Scientist: Our nanobody covers a patch of strands and loops on GFA, a glutathione-dependent formaldehyde-activating protein from Gammaproteobacteria.

The target sequence is: MQTASCNCGQLSLSVSGEPIRVSVCHCNACQKRTGSAFGVQARYPLKQVTFTGVSHHYQRVGDDGATITFKFCPHCGGNLWFTMDVMPDVVAIPLGNFADDAVHKSQLAAPSVVVYQDRCHDWVKLEGIDEVYD

The starting nanobody is: QVQLVETGGGLVQPGGSLRLSCTASGFTGDITLGTWYRQAPGKQRELVAVIIASIGLTNYTDSVRGRFTISRDNTKNMVYLQMNSLKPEDTAVYYCNVQAQSSWGQGTQVTVSS

Predicted complex (target, then binder):
């Protein structure tokens, strides 16, 4: 059982078992969402996740046309998880939300897939990637 | 405008296989989201399979998991659905979509008769 939370701790979740996949996204929306060079998220089956606290949502259409729903803490603004309408039983959790869980940090496999590689900053190099998509 | 054409349907016996094809014309670039839906008589259209390159995943509704496989070929602007071990309950009109277009093709009929 591993735990993720927003900065203030009001919105949290716990996961059981292994993630389906860990991915890197270089799309502009993920760069804006994270305020970073790219987003990294671990995906879990919804039935492996338990949520605690109050969330608000924001919804947008991604570059591939899928509708994405983001859940965030209304107190501190942290985006704790997001879902896609075409894959409603899978929860994506930004990797940084697990930062306080030492077990998760030590056991998480490196990302295996990169998407929107054509928007990657030239100075970013990732090892261990099995699949790359533009 | 993207135009969607489904092919590969037909009449098949239980346990048989079919491969559906989806051609997306008027589209350039990678197909990053491909979907297959089906609609049986008297039922609402349901999602069957999805391939999402943006997150590197495929997924399936429970009733077809292990029997159906979605794939894509960007060089041909095509999405496929390989259907194995077909059952009478798979009988439906099958529709594809790419990039979640609001318009649909005419679909392709799959009939599995005992």
């Amino acid at each position: 059982m591993q735990t993720a939370s927003c900065n203030c701790g009001q919105l949290s979740l716990s996961v059981s078992g292994e993630p389906i996949r860990v991915s890197v996204c270089h799309c502009n929306a993920c760069q804006k969402r994270t305020g970073s060079a790219f987003g990294v998220q671990a995906r879990y089956p919804l039935k492996q996740v338990t949520f605690t606290g109050v969330s608000h949502h924001y919804q947008r259409v991604g570059d591939d046309g899928a509708t994405i729903t983001f859940k965030f803490c209304p107190h501190c603004g942290g985006n704790l998880w997001f879902t896609m309408d075409v894959m409603p039983d899978v929860v994506a959790i930004p990797l940084g939300n697990f930062a306080d869980d030492a077990v998760h940090k030590s056991q998480l496999a490196a990302p295996s897939v990169v998407v929107y590689q054509d928007r990657c900053h030239d100075w970013v190099k990732l090892e261990g990637i099995d699949e790359v998509y533009d | 405008q993207v135009q969607l054409v489904e092919t590969g349907g037909g009449l098949v016996q239980p346990g048989g296989s079919l491969r559906l094809s989806c051609t997306a014309s008027g589209f350039t670039g990678d197909i990053t989201l491909g979907t297959w839906y089906r609609q049986a008589p008297g039922k609402q259209r349901e999602l069957v399979a999805v391939i999402i390159a943006s997150i590197g995943l495929t997924n399936y509704t429970d009733s077809v998991r292990g029997r159906f496989t979605i794939s894509r070929d960007n060089t041909k602007n095509m999405v496929y659905l390989q259907m194995n071990s077909l059952k009478p309950e798979d009988t439906a009109v099958y529709y594809c979509n790419v990039q979640a277009q609001s318009s649909w093709g005419q679909g392709t009929q799959v009939t599995v008769s005992s």

How do they meet, numbering sequentially along each chain?

Colleague: The structures and binding effects are all computed, not measured, and may be mistaken. The target offers hydrophobic Met84, Val86 and Met87, with charged residues nearby. The binder's Thr35, Leu47, Val50 and Ile52 gather around Val86, while its Ile52, Ile55, Leu57 and Asn59 cover Met87. Each candidate is compared with the template, meaning the best design so far.

Scientist: Does T32S, in CDR1, disrupt association with the target?

Colleague: Yes, predicted association suffers, so the template stays. Binder Thr32 only grazes the target's Asp64, yet with serine the nanobody has no reliable placement. The replacement removes just a methyl group, and that faint contact doesn't explain the loss.

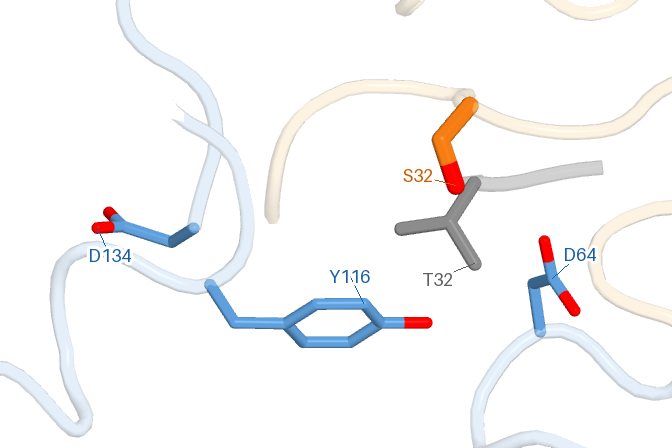
T32S near target Asp64, Tyr116 and Asp134, with the old side chain gray, the new one orange and target residues blue. In every panel, a dashed line is a polar contact in that particular model; the text counts only contacts that most of the models share.

Scientist: True or false: relative to the template, V50I in CDR2 would favor binding.

Colleague: False; it is predicted to disfavor binding. Binder Val50 rests against the target's Val86, and the isoleucine version finds no dependable fit. Both are hydrophobic, so perhaps there is too little room for an extra carbon. Valine stays.

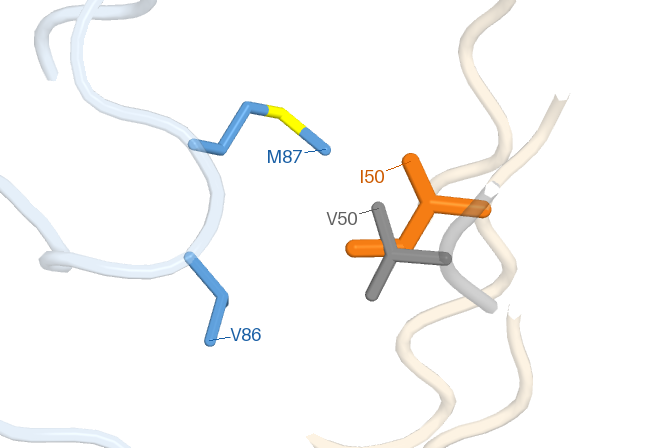
V50I beside target Val86 and Met87.

Scientist: What's Q99E, in CDR3, likely to do to binding?

Colleague: Likely diminish it, by the prediction, so glutamine is kept. Binder Gln99 brushes the target's Asp63, Asp64 and Gly65. Glutamate's position is uncertain, but a negative charge beside two aspartates would plausibly be repelled.

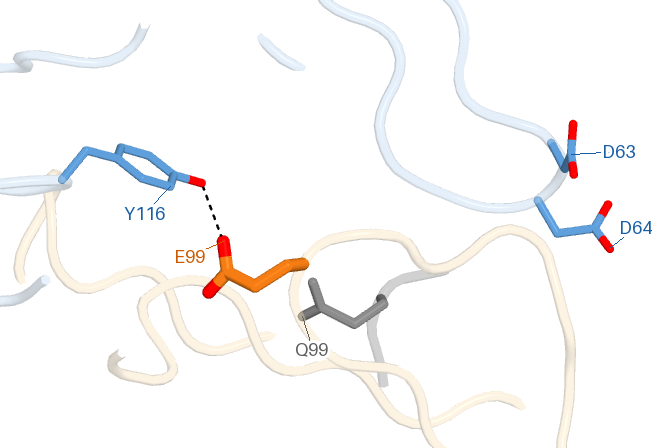
Q99E with target Asp63, Asp64 and Tyr116.

Scientist: Suppose I introduce I55A in CDR2. What happens to binding?

Colleague: Predicted binding stays about level, and the template is unchanged. Binder Ile55 lies against target Arg43 and Met87, whereas alanine only skims Ile20, Arg21 and Arg43. The nanobody shifts: its Ser54 leaves target Asp64 and Tyr116, and its Gly56 loses a backbone hydrogen bond to target Arg21. In possible compensation, binder Asp30 and Thr32 reach target Tyr133, and Asp30 hydrogen-bonds to the backbone of target Asp134.

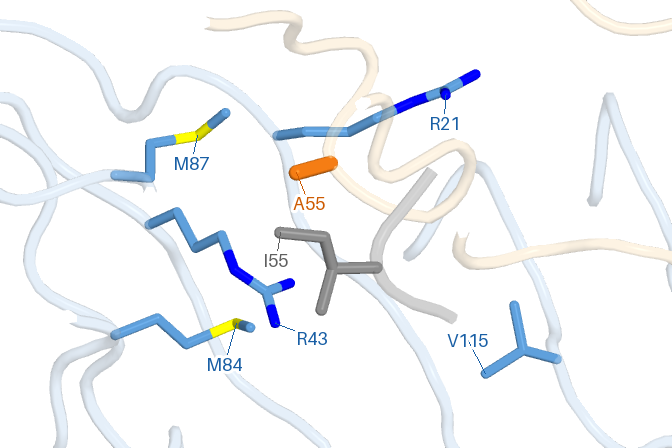
I55A among target Arg21, Arg43, Met84, Met87 and Val115.

Scientist: Does combining T35S in CDR1 with S54N and N59D in CDR2 disrupt association?

Colleague: Yes, modelled association is weaker, and none is kept. In the template, binder Thr35 touches target Val86, and binder Ser54 hydrogen-bonds to Asp64 and leans on Tyr116. Binder Asn59 meets Met87 and hydrogen-bonds to the target's Asp89, which an aspartate might repel. The candidate has no trustworthy arrangement, though, and the blame can't be divided.

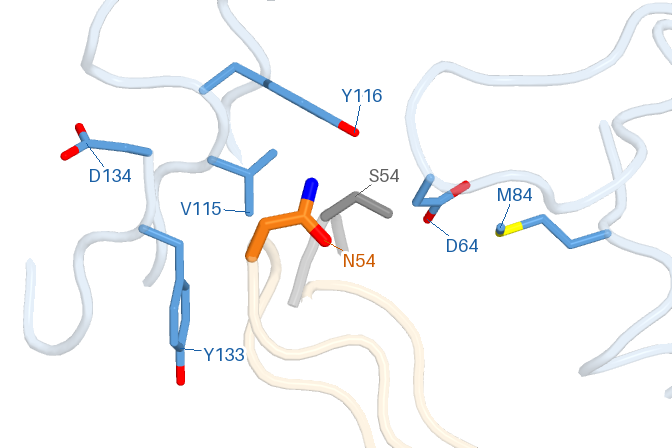
S54N laid onto the earlier design's pose, with target residues including Asp64, Tyr116 and Tyr133.

Scientist: True or false: A53W, in CDR2, would favor binding.

Colleague: False; computed binding is poorer, so the template stands. Binder Ala53 lightly touches the target's Val115 and Tyr133. Tryptophan could in principle stack on a tyrosine, but no clear binding mode emerges, suggesting that it is too bulky here.

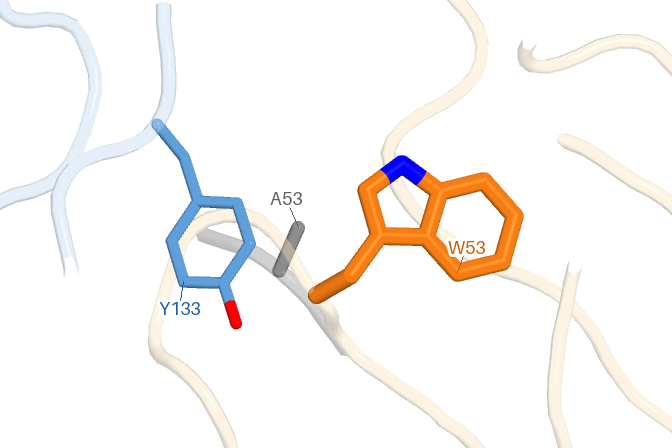
A53W laid onto the earlier design's pose, beside target Tyr133.

Scientist: What is L33R in CDR1, with S54L and L57F in CDR2, likely to do?

Colleague: Diminish predicted binding greatly, so all are dropped. Binder Leu33 sits against target Asp64 and Ala66, and binder Leu57 against Arg21 and Met87. Both become larger, while position 54 loses the hydroxyl that suits target Asp64. Crowding could contribute, but the new contacts are unresolved and no replacement is isolated.

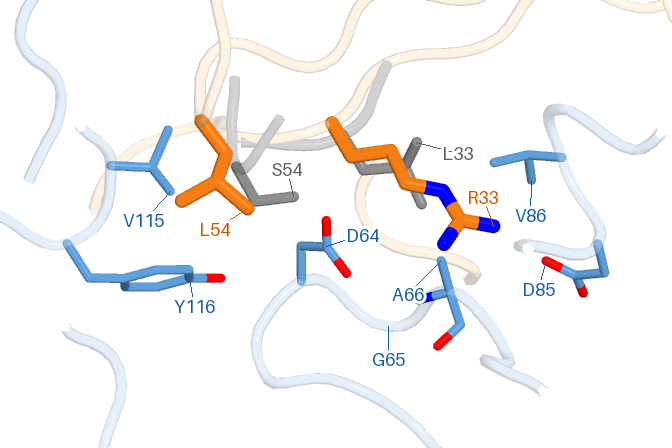
S54L and L33R laid onto the earlier design's pose, with target residues including Asp64, Ala66 and Tyr116.

Scientist: Say I introduce D30Y and T32W in CDR1, plus Q99Y in CDR3. What happens?

Colleague: Predicted binding drops sharply, and the template holds. Binder Asp30 has no steady partner, while Thr32 and Gln99 just reach the target's loop around Asp64. Three aromatic side chains offer more surface, yet yield no convincing complex. Together they may be too much bulk for this polar edge.

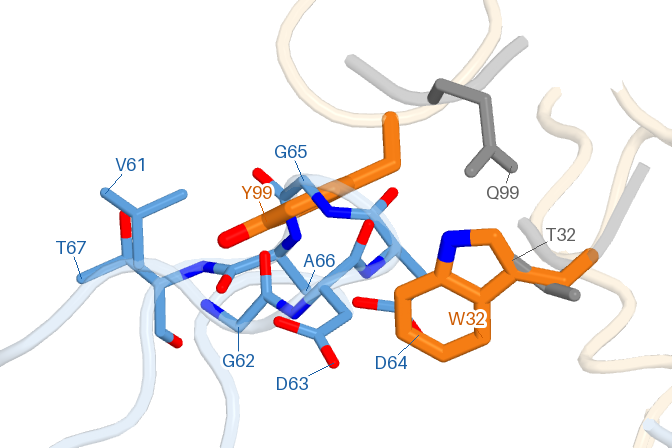
Q99Y and T32W laid onto the earlier design's pose, along target Val61 through Thr67.

Scientist: Does A53S disrupt association?

Colleague: No, association is predicted to improve, and this candidate becomes the template. Where alanine only grazes target Val115 and Tyr133, binder Ser53 settles against Tyr133. Serine's added hydroxyl may close a small gap without demanding much room.

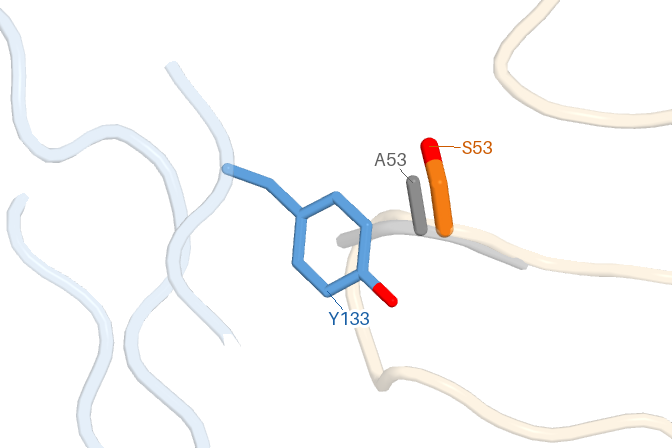
A53S beside target Tyr133.

Scientist: True or false: relative to this new template, S54N alone would favor binding.

Colleague: False; it is expected to disfavor binding strongly, so serine stays. Binder Ser54 hydrogen-bonds to target Asp64 while touching Tyr116, and with asparagine the placement becomes unreliable. An amide can form hydrogen bonds too, but its greater size and different geometry may not suit this spot.

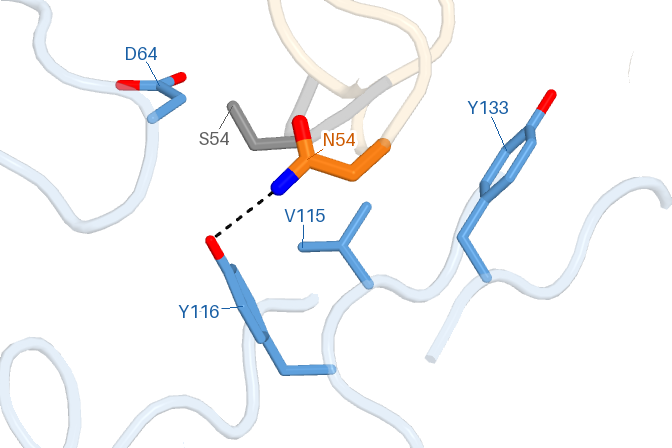
S54N among target Asp64, Val115, Tyr116 and Tyr133.

Scientist: What's S53V likely to do to binding?

Colleague: Likely little, by the prediction, so Ser53 remains. Valine keeps the contact with target Tyr133, and its backbone hydrogen-bonds to Arg21 as the nanobody shifts. Binder Asp30 gains Tyr133 and hydrogen bonds to the backbone of target Asp134. Meanwhile, binder Leu33 loses target Asp64 and Ala66, and binder Thr35 loses Val86. The gains and losses seem to cancel.

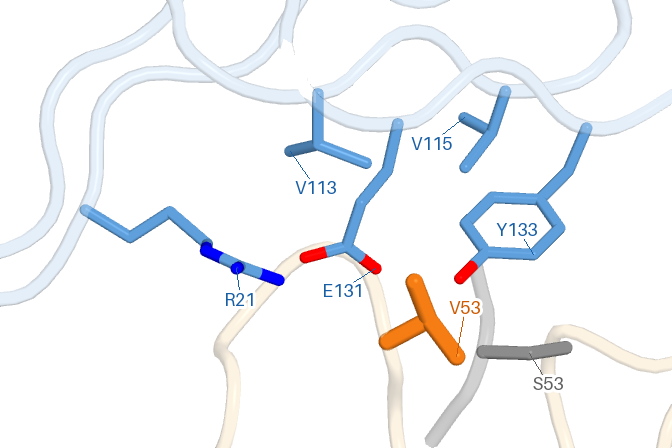
S53V with target residues including Arg21, Val115 and Tyr133.

Scientist: If I introduce T32S now, with Ser53 in place, what happens?

Colleague: Computed binding falls steeply, and the template is retained. Again binder Thr32 has only a glancing contact with target Asp64, and the serine version can't be placed with confidence. The contacts don't account for so large an effect.

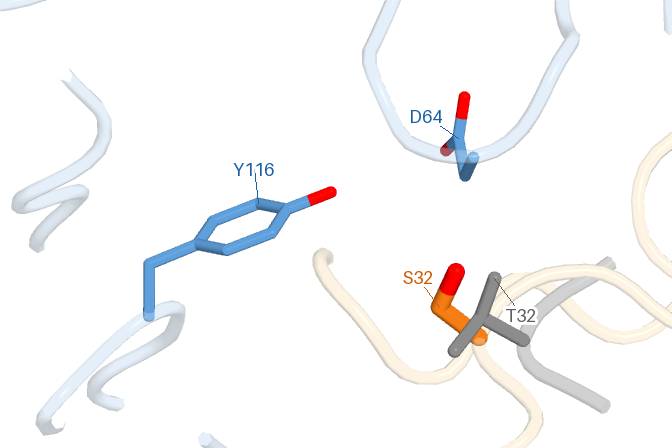
T32S near target Asp64 and Tyr116.

Scientist: Does S53E disrupt association?

Colleague: Yes, severely in the prediction, so it is set aside. Binder Ser53's contact with target Tyr133 gives way to an undefined arrangement. Glutamate is long and costly to shield from water. Alongside alanine, serine, valine and tryptophan, it suggests that position 53 prefers something compact and uncharged.

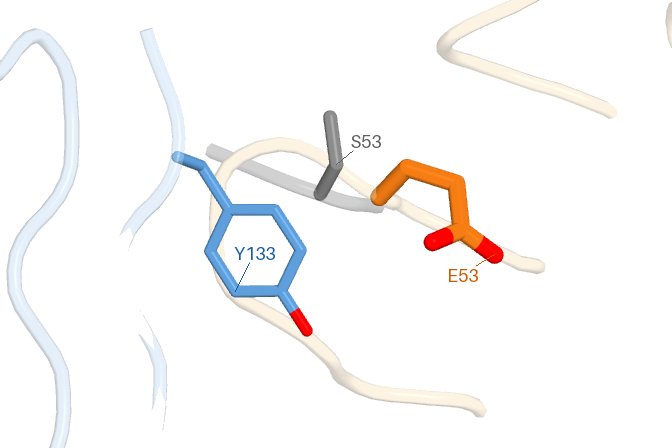
S53E beside target Tyr133.

Scientist: True or false: T35S, S53Y and S54E together would favor binding.

Colleague: False; modelled binding is far poorer, and none carries forward. In the template, binder Thr35 meets target Val86, Ser53 meets target Tyr133, and Ser54 meets target Asp64 and Tyr116. The candidate has no settled fit. Tyrosine may crowd its site and glutamate may repel Asp64, but their effects aren't separated.

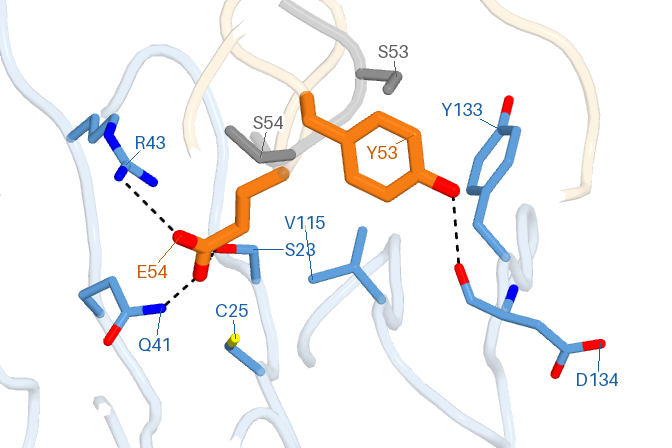
S54E and S53Y with target residues including Arg43, Val115 and Tyr133.

Scientist: What are T32S in CDR1, G56R in CDR2 and A100K in CDR3 likely to do together?

Colleague: Enhance predicted binding greatly, and all three enter the template. Binder Lys100 keeps alanine's contact with target Gly65, reaches Val86 and forms a salt bridge with Asp85. Binder Arg56 keeps glycine's backbone hydrogen bond to target Arg21 and adds packing against Tyr133. Ser32, like threonine, merely grazes target Asp64.

Elsewhere, binder Val50 gains target Met87, and binder Leu57 gains Arg43. The binder gives up Thr35's contact with Val86, Ile55's with Arg43, and Ser54's hydrogen bond to Asp64. The long, positive side chains plausibly help by reaching partners that alanine and glycine cannot, but neither is tried alone. Whether T32S helps or is simply tolerated here is unknown.

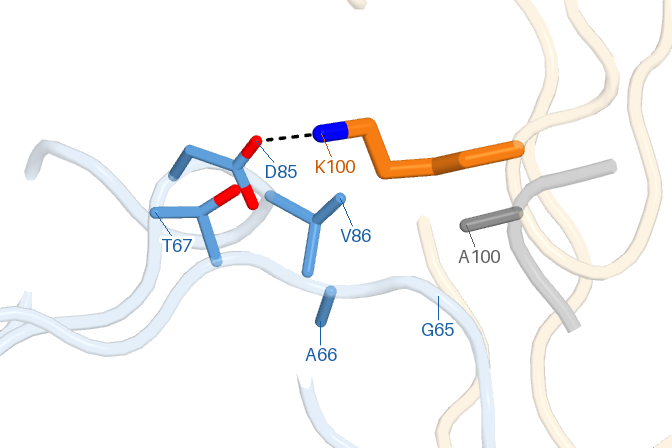
A100K with target Gly65, Ala66, Thr67, Asp85 and Val86.

Scientist: Which design is best overall?

Colleague: That one, carrying T32S, A53S, G56R and A100K. Its predicted binding is far better than the starting nanobody's, with moderate confidence in the modelled interface.

Its sequence is: QVQLVETGGGLVQPGGSLRLSCTASGFTGDISLGTWYRQAPGKQRELVAVIISSIRLTNYTDSVRGRFTISRDNTKNMVYLQMNSLKPEDTAVYYCNVQKQSSWGQGTQVTVSS

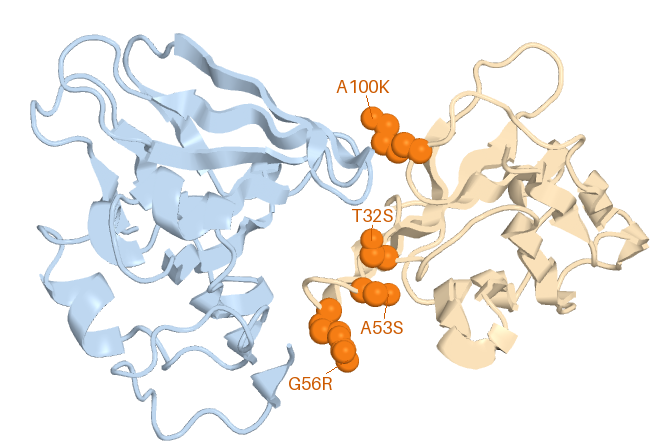
The whole final complex, with the target pale blue, the binder pale orange and side chains that differ from the start as orange spheres.

Scientist: So what does this target want from a binder?

Colleague: The predictions favor hydrophobic cover for the target's Met84, Val86 and Met87, supplied by binder Leu33, Leu47, Val50, Ile52 and Leu57. They favor a compact, neutral side chain at binder position 53, near target Tyr133, and serine at 54, against Tyr116. Around that center, the best model uses long, positive side chains: Lys100 pairs with target Asp85, framework Arg65 pairs with target Asp89, and Arg56 lies on Tyr133. Binder Asn59 also hydrogen-bonds to Asp89, and the backbone at 55 and 56 holds target Arg21.

They disfavor bulk or negative charge at binder position 53, even modest enlargement at 50 or 54, and an acid at 99, facing the target's Asp63 and Asp64. T32S is also best avoided on its own, although the most favored design carries it together with Arg56 and Lys100.